The target is an L,D-transpeptidase catalytic domain-containing protein from Streptomyces. Its site is a surface of β-strands, bordered by loops, the N-terminus and part of a helix, that mixes hydrophobic side chains with polar and charged ones.

Target sequence: MPVNVGNATQVITVEAAGSYATVTAWQKGSTGWKAQFSTSAGRVGSNGVVDGSTRRQNTYTTPSGTYTITEGFGVQSGGTAMPYTKVDDRHWWVQDPESKFYNQMRTAEGADFPLTESGERGSEHLIDHSTQYAKALVIDFNRWPAVPGRGAGIFLHVNGSGATAGCVSVPRATMDRIMGWVEPSANPRIAIG

Starting 63-residue minibinder: RRPRREAILDFLARLRDFLRRRGRSPSFRIYYDDDDDDDDDEVDVDVEIDDDDFLEFLRLVLR

Co-folded model of the target and the binder:
Amino acid sequence: MPVNVGNATQVITVEAAGSYATVTAWQKGSTGWKAQFSTSAGRVGSNGVVDGSTRRQNTYTTPSGTYTITEGFGVQSGGTAMPYTKVDDRHWWVQDPESKFYNQMRTAEGADFPLTESGERGSEHLIDHSTQYAKALVIDFNRWPAVPGRGAGIFLHVNGSGATAGCVSVPRATMDRIMGWVEPSANPRIAIG
Amino acid sequence: RRPRREAILDFLARLRDFLRRRGRSPSFRIYYDDDDDDDDDEVDVDVEIDDDDFLEFLRLVLR
């Protein structure tokens, strides 16, 4: 059964094996798709990739599927044409399933979620992850609408020291190349499996 | 220098195997430059696949 990439002319493929991944950037040209660059040093959730349609929060799994990429964020400047938020101390990614802002970037002003990373209702305080979130792209898993409990905060970001909690990560040099390569007019998508 | 080159070579080998299983005769060109010294052992590769093969590749990634 063929997969539909819609109007994408940039696709990132993530081929997971356990908690490791090969991540490849593809560009559509006039005669087909060309691989631009690839890394085998990518990481995914410590419990691997699972079906994105049934995946649950806090399972340390990465959701399979094809998702749009519509924005990025980071502690550093992104070096990107994508819509991009340079985060500071105010910025959180909401992971509290009881919040009306679940799976969105919000500032602390007007928060209906605990301003903590701890506990079952914790959210991500983005500035605190200066290595991993030096630069990141949001993977549009569970966003429109966001279903509480299916998971929040699935990004493509810089490698930490090991497997992720559910994001996809790559070496810093690869993330820098991705940031400079993606653009809104290409309608970029990421395909995870 | 080796992690980026090795990842590309591994990826291309898997892509070639995929295309052969689809009944293609892939025409990847891998250039090994014998004039390079050991510090510049670079492999030039051009890889382009048609839309149908790319969509089938994605289907296998997502399986």

All structures and outcomes here are computed predictions, not measurements. Each mutant carries swaps in the binder and is compared with the baseline, the best design so far.

## Mutant 1: F54→G, F57→L

Both phenylalanines lie in the binder's second helix, F54 against target V11, W26 and W33, and F57 against target T13, E15 and W26. With these swaps, the binder is predicted to bind far worse, and the baseline stands. No reliable pose emerges. Lost aromatic packing around the target tryptophans is a likely cause, and glycine may also weaken the helix.

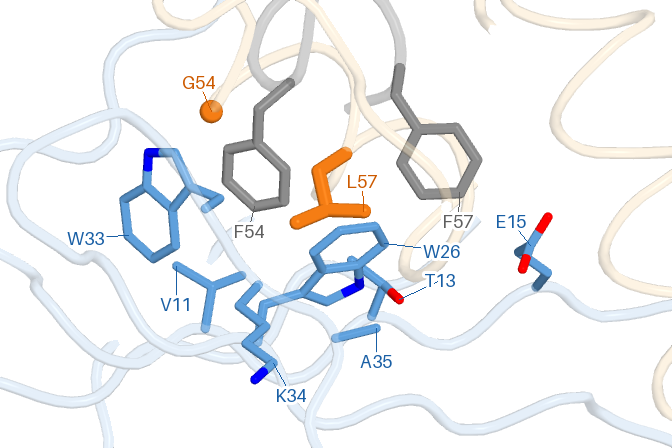
F54→G and F57→L on the earlier pose, with old side chains gray, new ones orange, and target residues including V11, W26 and W33 blue. The close-ups each come from a single predicted structure, whose polar contacts are dashed; the text counts only contacts that most of the models share.

## Mutant 2: I49→H, F54→V, F57→N

The same phenylalanines change alongside I49, a second-strand residue that rests on target W26 and pairs with the backbone of target W33. This mutant is a far weaker predicted hit and is dropped. It cannot be placed confidently, perhaps because smaller or more polar residues cover the tryptophans poorly.

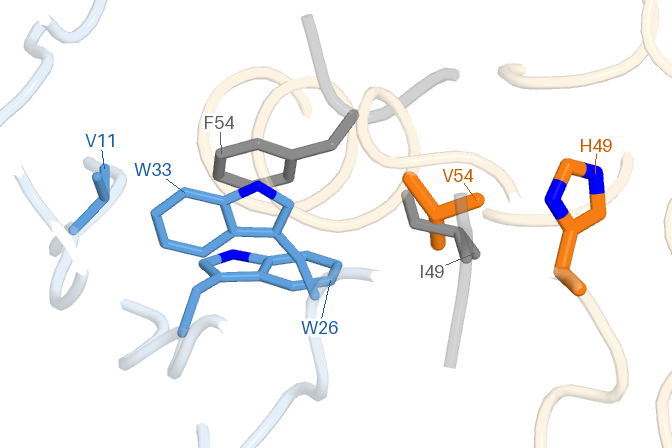
F54→V and I49→H on the earlier pose, beside target V11, W26 and W33.

## Mutant 3: R14→F, L58→I

In the first helix, R14 forms a salt bridge with target E15; in the second, L58 touches target V3. Predicted binding is about the same, so the baseline stays. Binder F14 finds no lasting partner, while I58 reaches target V3 and A191. The salt bridge appears dispensable, although new contacts could mask its loss.

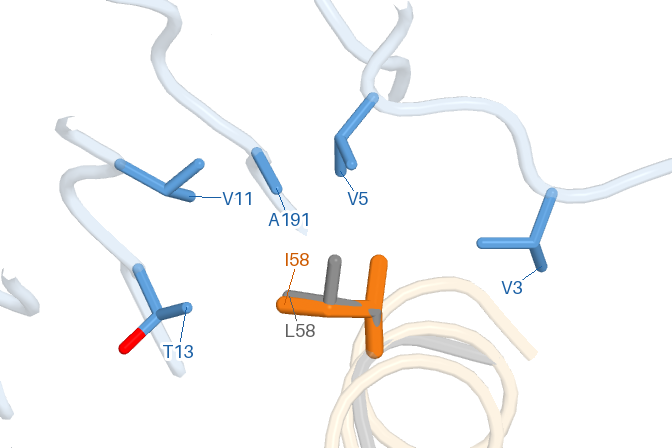
L58→I among target V3, V5, V11, T13 and A191.

## Mutant 4: R4→K, I49→K

Binder loop residue R4 sits near the like-charged target R177, and I49 covers target W26. With both lysines, the binder is expected to bind far worse, and neither is kept. No dependable pose is found. Since R4→K preserves charge, the likelier culprit is the charge introduced at hydrophobic position 49.

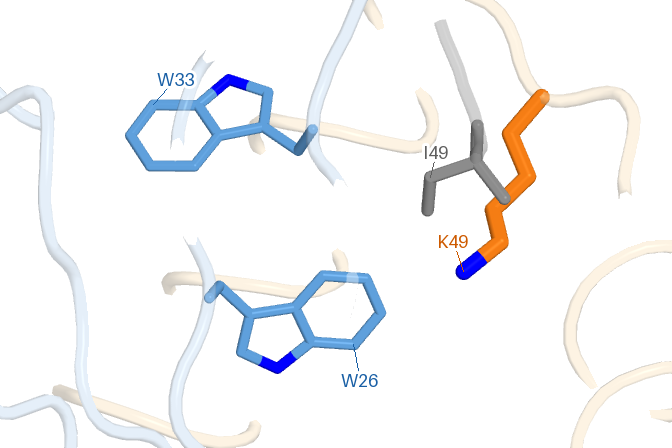
I49→K on the earlier pose, beside target W26 and W33.

## Mutant 5: F11→Y, L62→N

First-helix F11 contacts target T24, W26, A35 and S38, while L62, near the binder's C-terminus, meets target V3, G65, A191 and I192. The modelled hit is comparable to the baseline, which remains. Binder Y11 lies against target E15 and T22, hydrogen-bonding to the former, and N62 touches target G65 and bonds to target T66. These polar contacts may offset lost packing and the loss of binder R14's salt bridge.

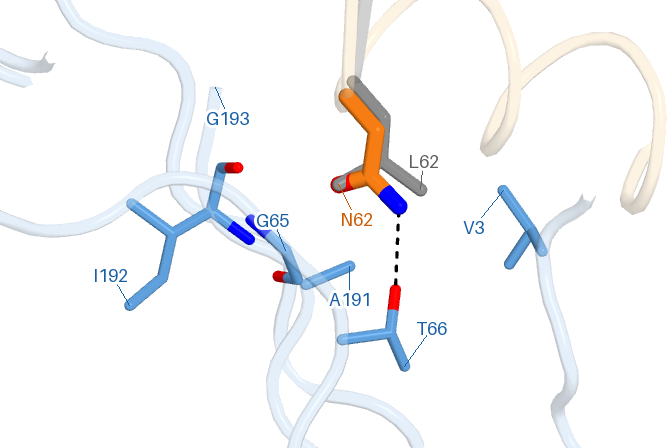
L62→N near target V3, G65, T66 and A191.

## Mutant 6: A7→G, D40→S

First-helix A7 rests on target T39, while binder loop residue D40 has no stable contact. Predicted binding is stronger, and this mutant becomes the baseline. Binder G7 grazes target S40, and binder S40 grazes target A173 and T174. Nearby, binder I8 gains packing on target S38, and D41 a hydrogen bond to target S40. The smaller residues may let their neighbours settle closer.

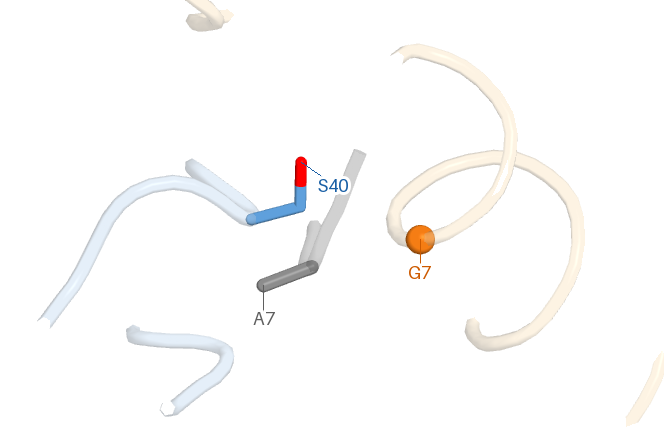
A7→G beside target S40, with the old binder laid onto the new pose.

## Mutant 7: R5→Y, V45→I

Binder loop residue R5 has no regular partner, and second-strand V45 touches target A35. With these swaps, the binder is predicted to bind better, and both carry forward. Binder Y5 remains unengaged, whereas I45 adds packing on target S38 and backbone pairing with target Q36. The larger β-branched residue plausibly seats the strand better, though its effect is not isolated.

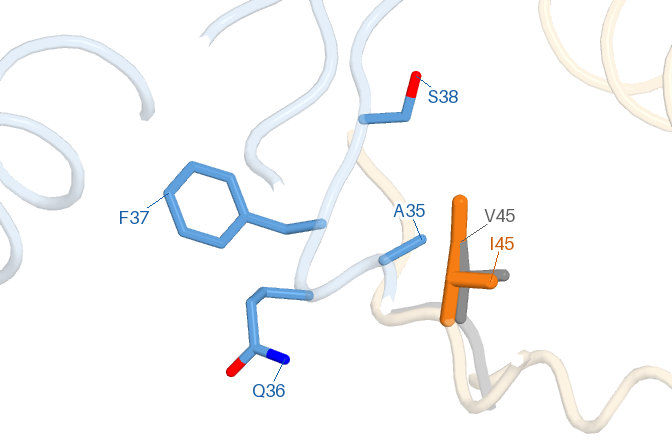
V45→I along target A35, Q36, F37 and S38.

## Mutant 8: I8→V, R59→N

First-helix I8 lies across target S38, T39 and S40, and second-helix R59 touches target V3. The result is a comparable predicted hit, leaving the baseline unchanged. Binder V8 keeps those partners, while N59 adds target P2 and a hydrogen bond to the backbone of target V3. Packing lost at binder F11 and E42 may cancel the gains.

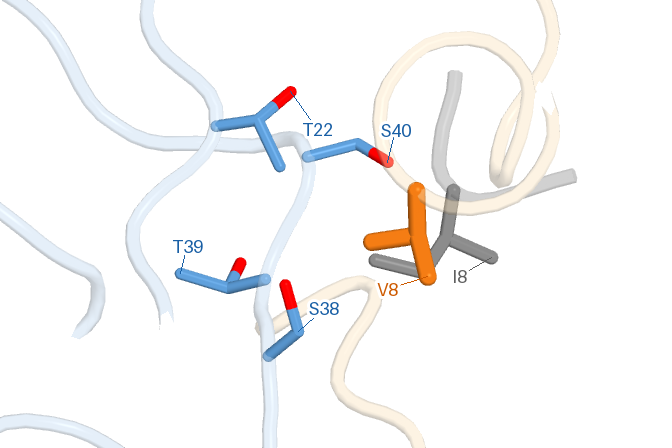
I8→V near target T22, S38, T39 and S40.

## Mutant 9: I8→Y, F11→H

Binder I8 spans target S38 to S40, and F11 now rests on target E15, T22 and T24. Computed binding is weaker, so the swaps are discarded. Binder Y8 retains only target S40, and H11 only target T22, suggesting that this helix face fits the strands less closely.

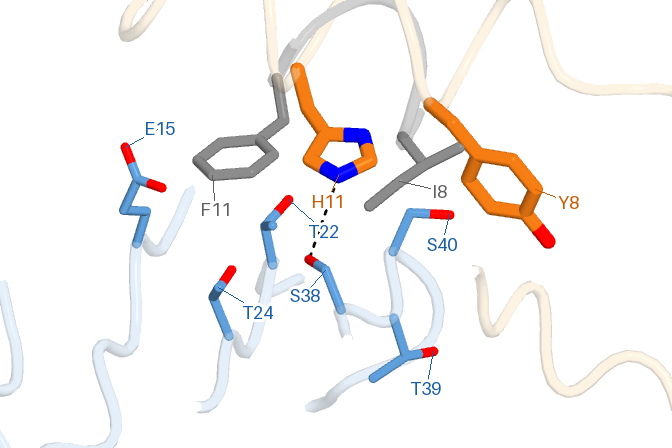
I8→Y and F11→H with target E15, T22, T24 and S38 to S40.

## Mutant 10: F11→L, D41→Y, D46→W

Binder F11 covers target E15, T22 and T24, loop residue D41 hydrogen-bonds to target T39 and S40, and second-strand D46 brushes target A35. The mutant is expected to bind far worse and is set aside. Binder L11 only skims the surface, Y41 pairs with the backbone of target S38 instead, and W46 makes no lasting contact. Both the missing ring at position 11 and the altered loop could contribute.

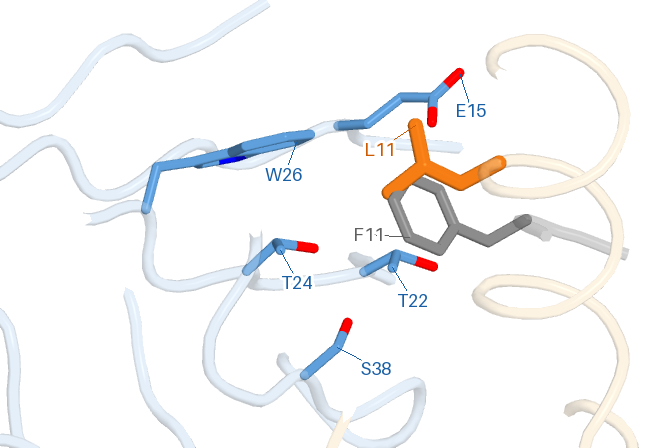
F11→L among target E15, T22, T24, W26 and S38.

## Mutant 11: P3→E, D41→G, E48→V

Binder loop residue P3 is unengaged, D41 bonds to target T39 and S40, and second-strand E48 bonds to target T31 and G32. The predicted hit is comparable, and the baseline holds. Binder E3 stays free, G41 makes only glancing contact, and V48 leans on target G32 and K34. The lost hydrogen bonds seem inessential here.

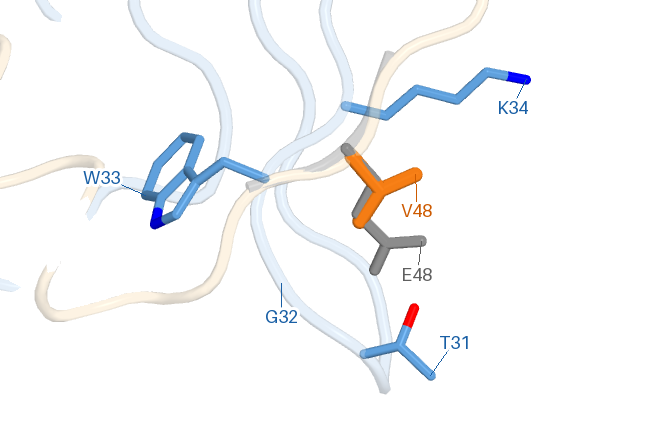
E48→V beside target T31, G32, W33 and K34.

## Mutant 12: D44→Q, E48→G

In the binder's second strand, D44 forms a salt bridge with target R177, and E48 engages target T31 and G32. Modelled binding is about the same, and neither swap is adopted. Binder Q44 still touches target R177, now joined by binder E42, which may compensate. Binder G48 hardly reaches the target, again suggesting little need for glutamate there.

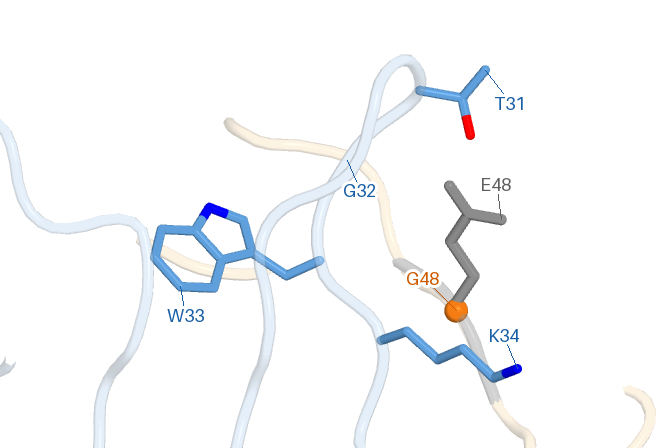
E48→G beside target T31, G32, W33 and K34.

## Mutant 13: D41→E, E48→T, R63→Q

Binder D41 bonds to target T39 and S40, E48 bonds to target T31 and G32, and terminal R63 grazes target A16. With all three swaps, the binder is predicted to bind better and becomes the baseline. Binder E41 keeps its bonds to target S40 and adds packing on target A41, T48 rests on target G32, and Q63 has no steady partner. Glutamate's longer reach may help, but the credit cannot be divided.

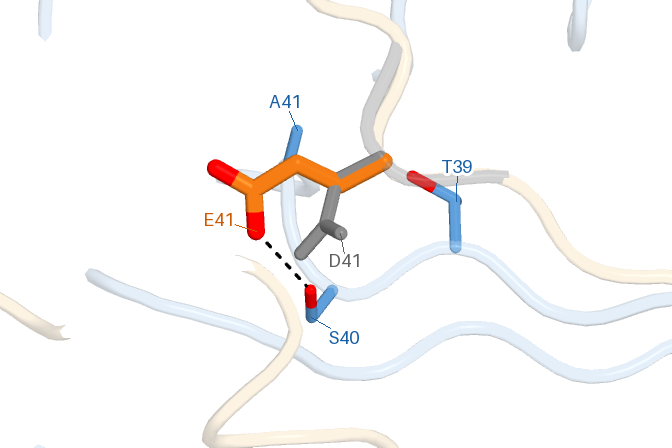
D41→E with target T39, S40 and A41.

## Mutant 14: S40→K, E41→H, D46→F

Binder S40 contacts target T39 and P171, E41 engages target S40 and A41, and D46 now forms a salt bridge with target K34. This is a far weaker predicted hit, and the baseline stays. Binder K40 and F46 disengage, while H41 meets target T39, A41 and P171 but loses the bonds to target S40. Removing acids and adding lysine plausibly suits this surface poorly, given target K34 and R177.

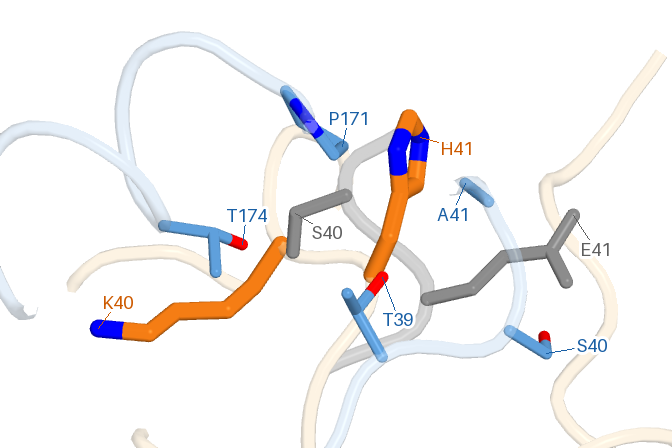
S40→K and E41→H near target T39, S40, A41 and P171.

## Mutant 15: F28→I, D33→P, R59→N

Binder loop residues F28 and D33 lack stable target contacts, and R59 touches target V3. Predicted binding is stronger, and all three swaps enter the baseline. Binder N59 again meets target P2 and bonds to the backbone of target V3, while I28 and P33 remain unengaged. Because R59→N brings no net gain in mutant 8, contacts alone do not explain this result; the loop swaps may act indirectly.

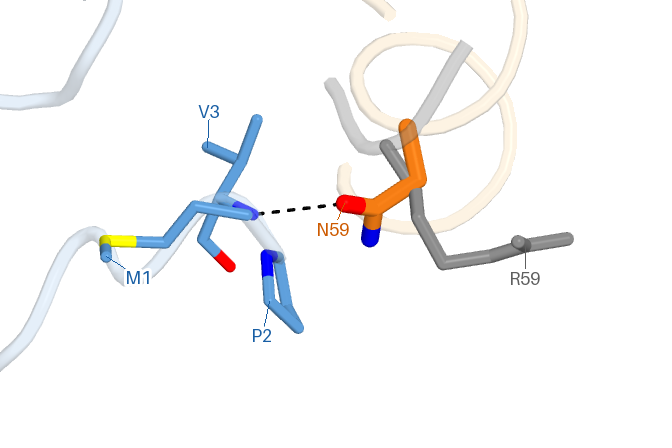
R59→N beside target M1, P2 and V3.

## Mutant 16: I8→V, D51→E

Binder I8 covers target S38 to S40, and second-helix D51 forms a salt bridge with target K28. The mutant is expected to bind about equally well and is not retained. Binder V8 preserves the existing contacts, while E51 keeps the bridge and also touches target W33. Both swaps apparently conserve the relevant chemistry.

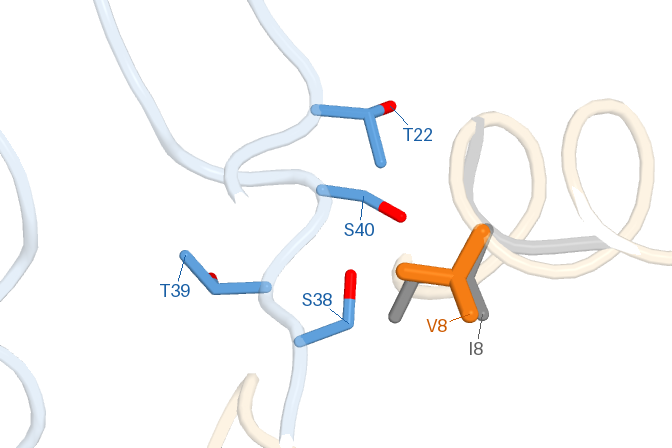
I8→V with target T22, S38, T39 and S40.

## Mutant 17: R2→K, E6→P, T48→S

Binder loop residue R2 rests on target Y20, first-helix E6 brushes target S40, and T48 touches target G32. The modelled hit is far weaker, so the baseline stands. Binder K2 and P6 hold no contacts, S48 scarcely meets the target, and G7 loses its backbone bond to target T22. Since position 48 tolerates even glycine, the likelier causes are proline disturbing the helix or the lost packing on target Y20.

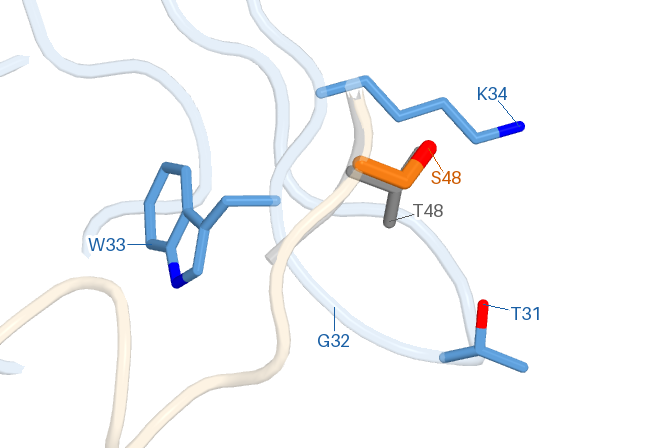
T48→S beside target T31, G32, W33 and K34.

## The resulting design

The best design is mutant 15, predicted to bind far better than the start. It carries R5→Y, A7→G, F28→I, D33→P, D40→S, D41→E, V45→I, E48→T, R59→N and R63→Q.

Final sequence: RRPRYEGILDFLARLRDFLRRRGRSPSIRIYYPDDDDDDSEEVDIDVTIDDDDFLEFLNLVLQ

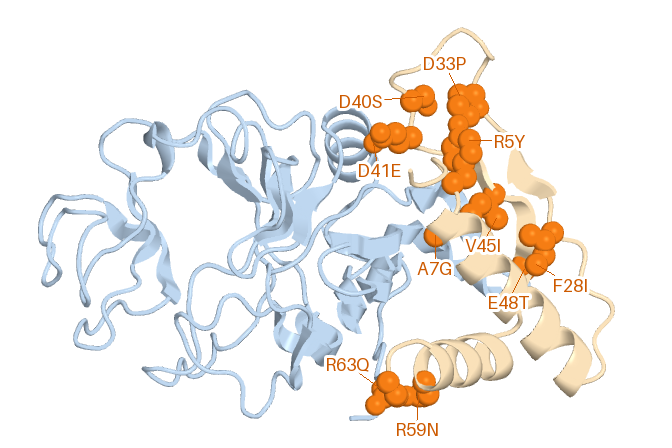
The final complex, with the target pale blue, the binder pale orange, and side chains that differ from the start as orange spheres.

Because the swaps come in groups, preferences at single positions remain inferences. The predictions favor hydrophobic cover for target W26 and W33, with isoleucine at binder position 49 and phenylalanines retained at 54 and 57. On the first helix, they favor glycine at 7, isoleucine or valine at 8, and phenylalanine or tyrosine at 11.

They also favor a binder strand that pairs with the target backbone through β-branched residues at 43, 45, 47 and 49, preceded by serine at 40 and glutamate at 41. Binder acids at 42, 44 and 51 complement target R177 and K28, although 44 accepts glutamine. Positions 14, 48 and 62 appear more permissive. The changes to avoid, on these predictions, are small or polar replacements over the tryptophans, histidine or leucine at 11, lysine at 40, bulky aromatics at 46, and proline in the first helix.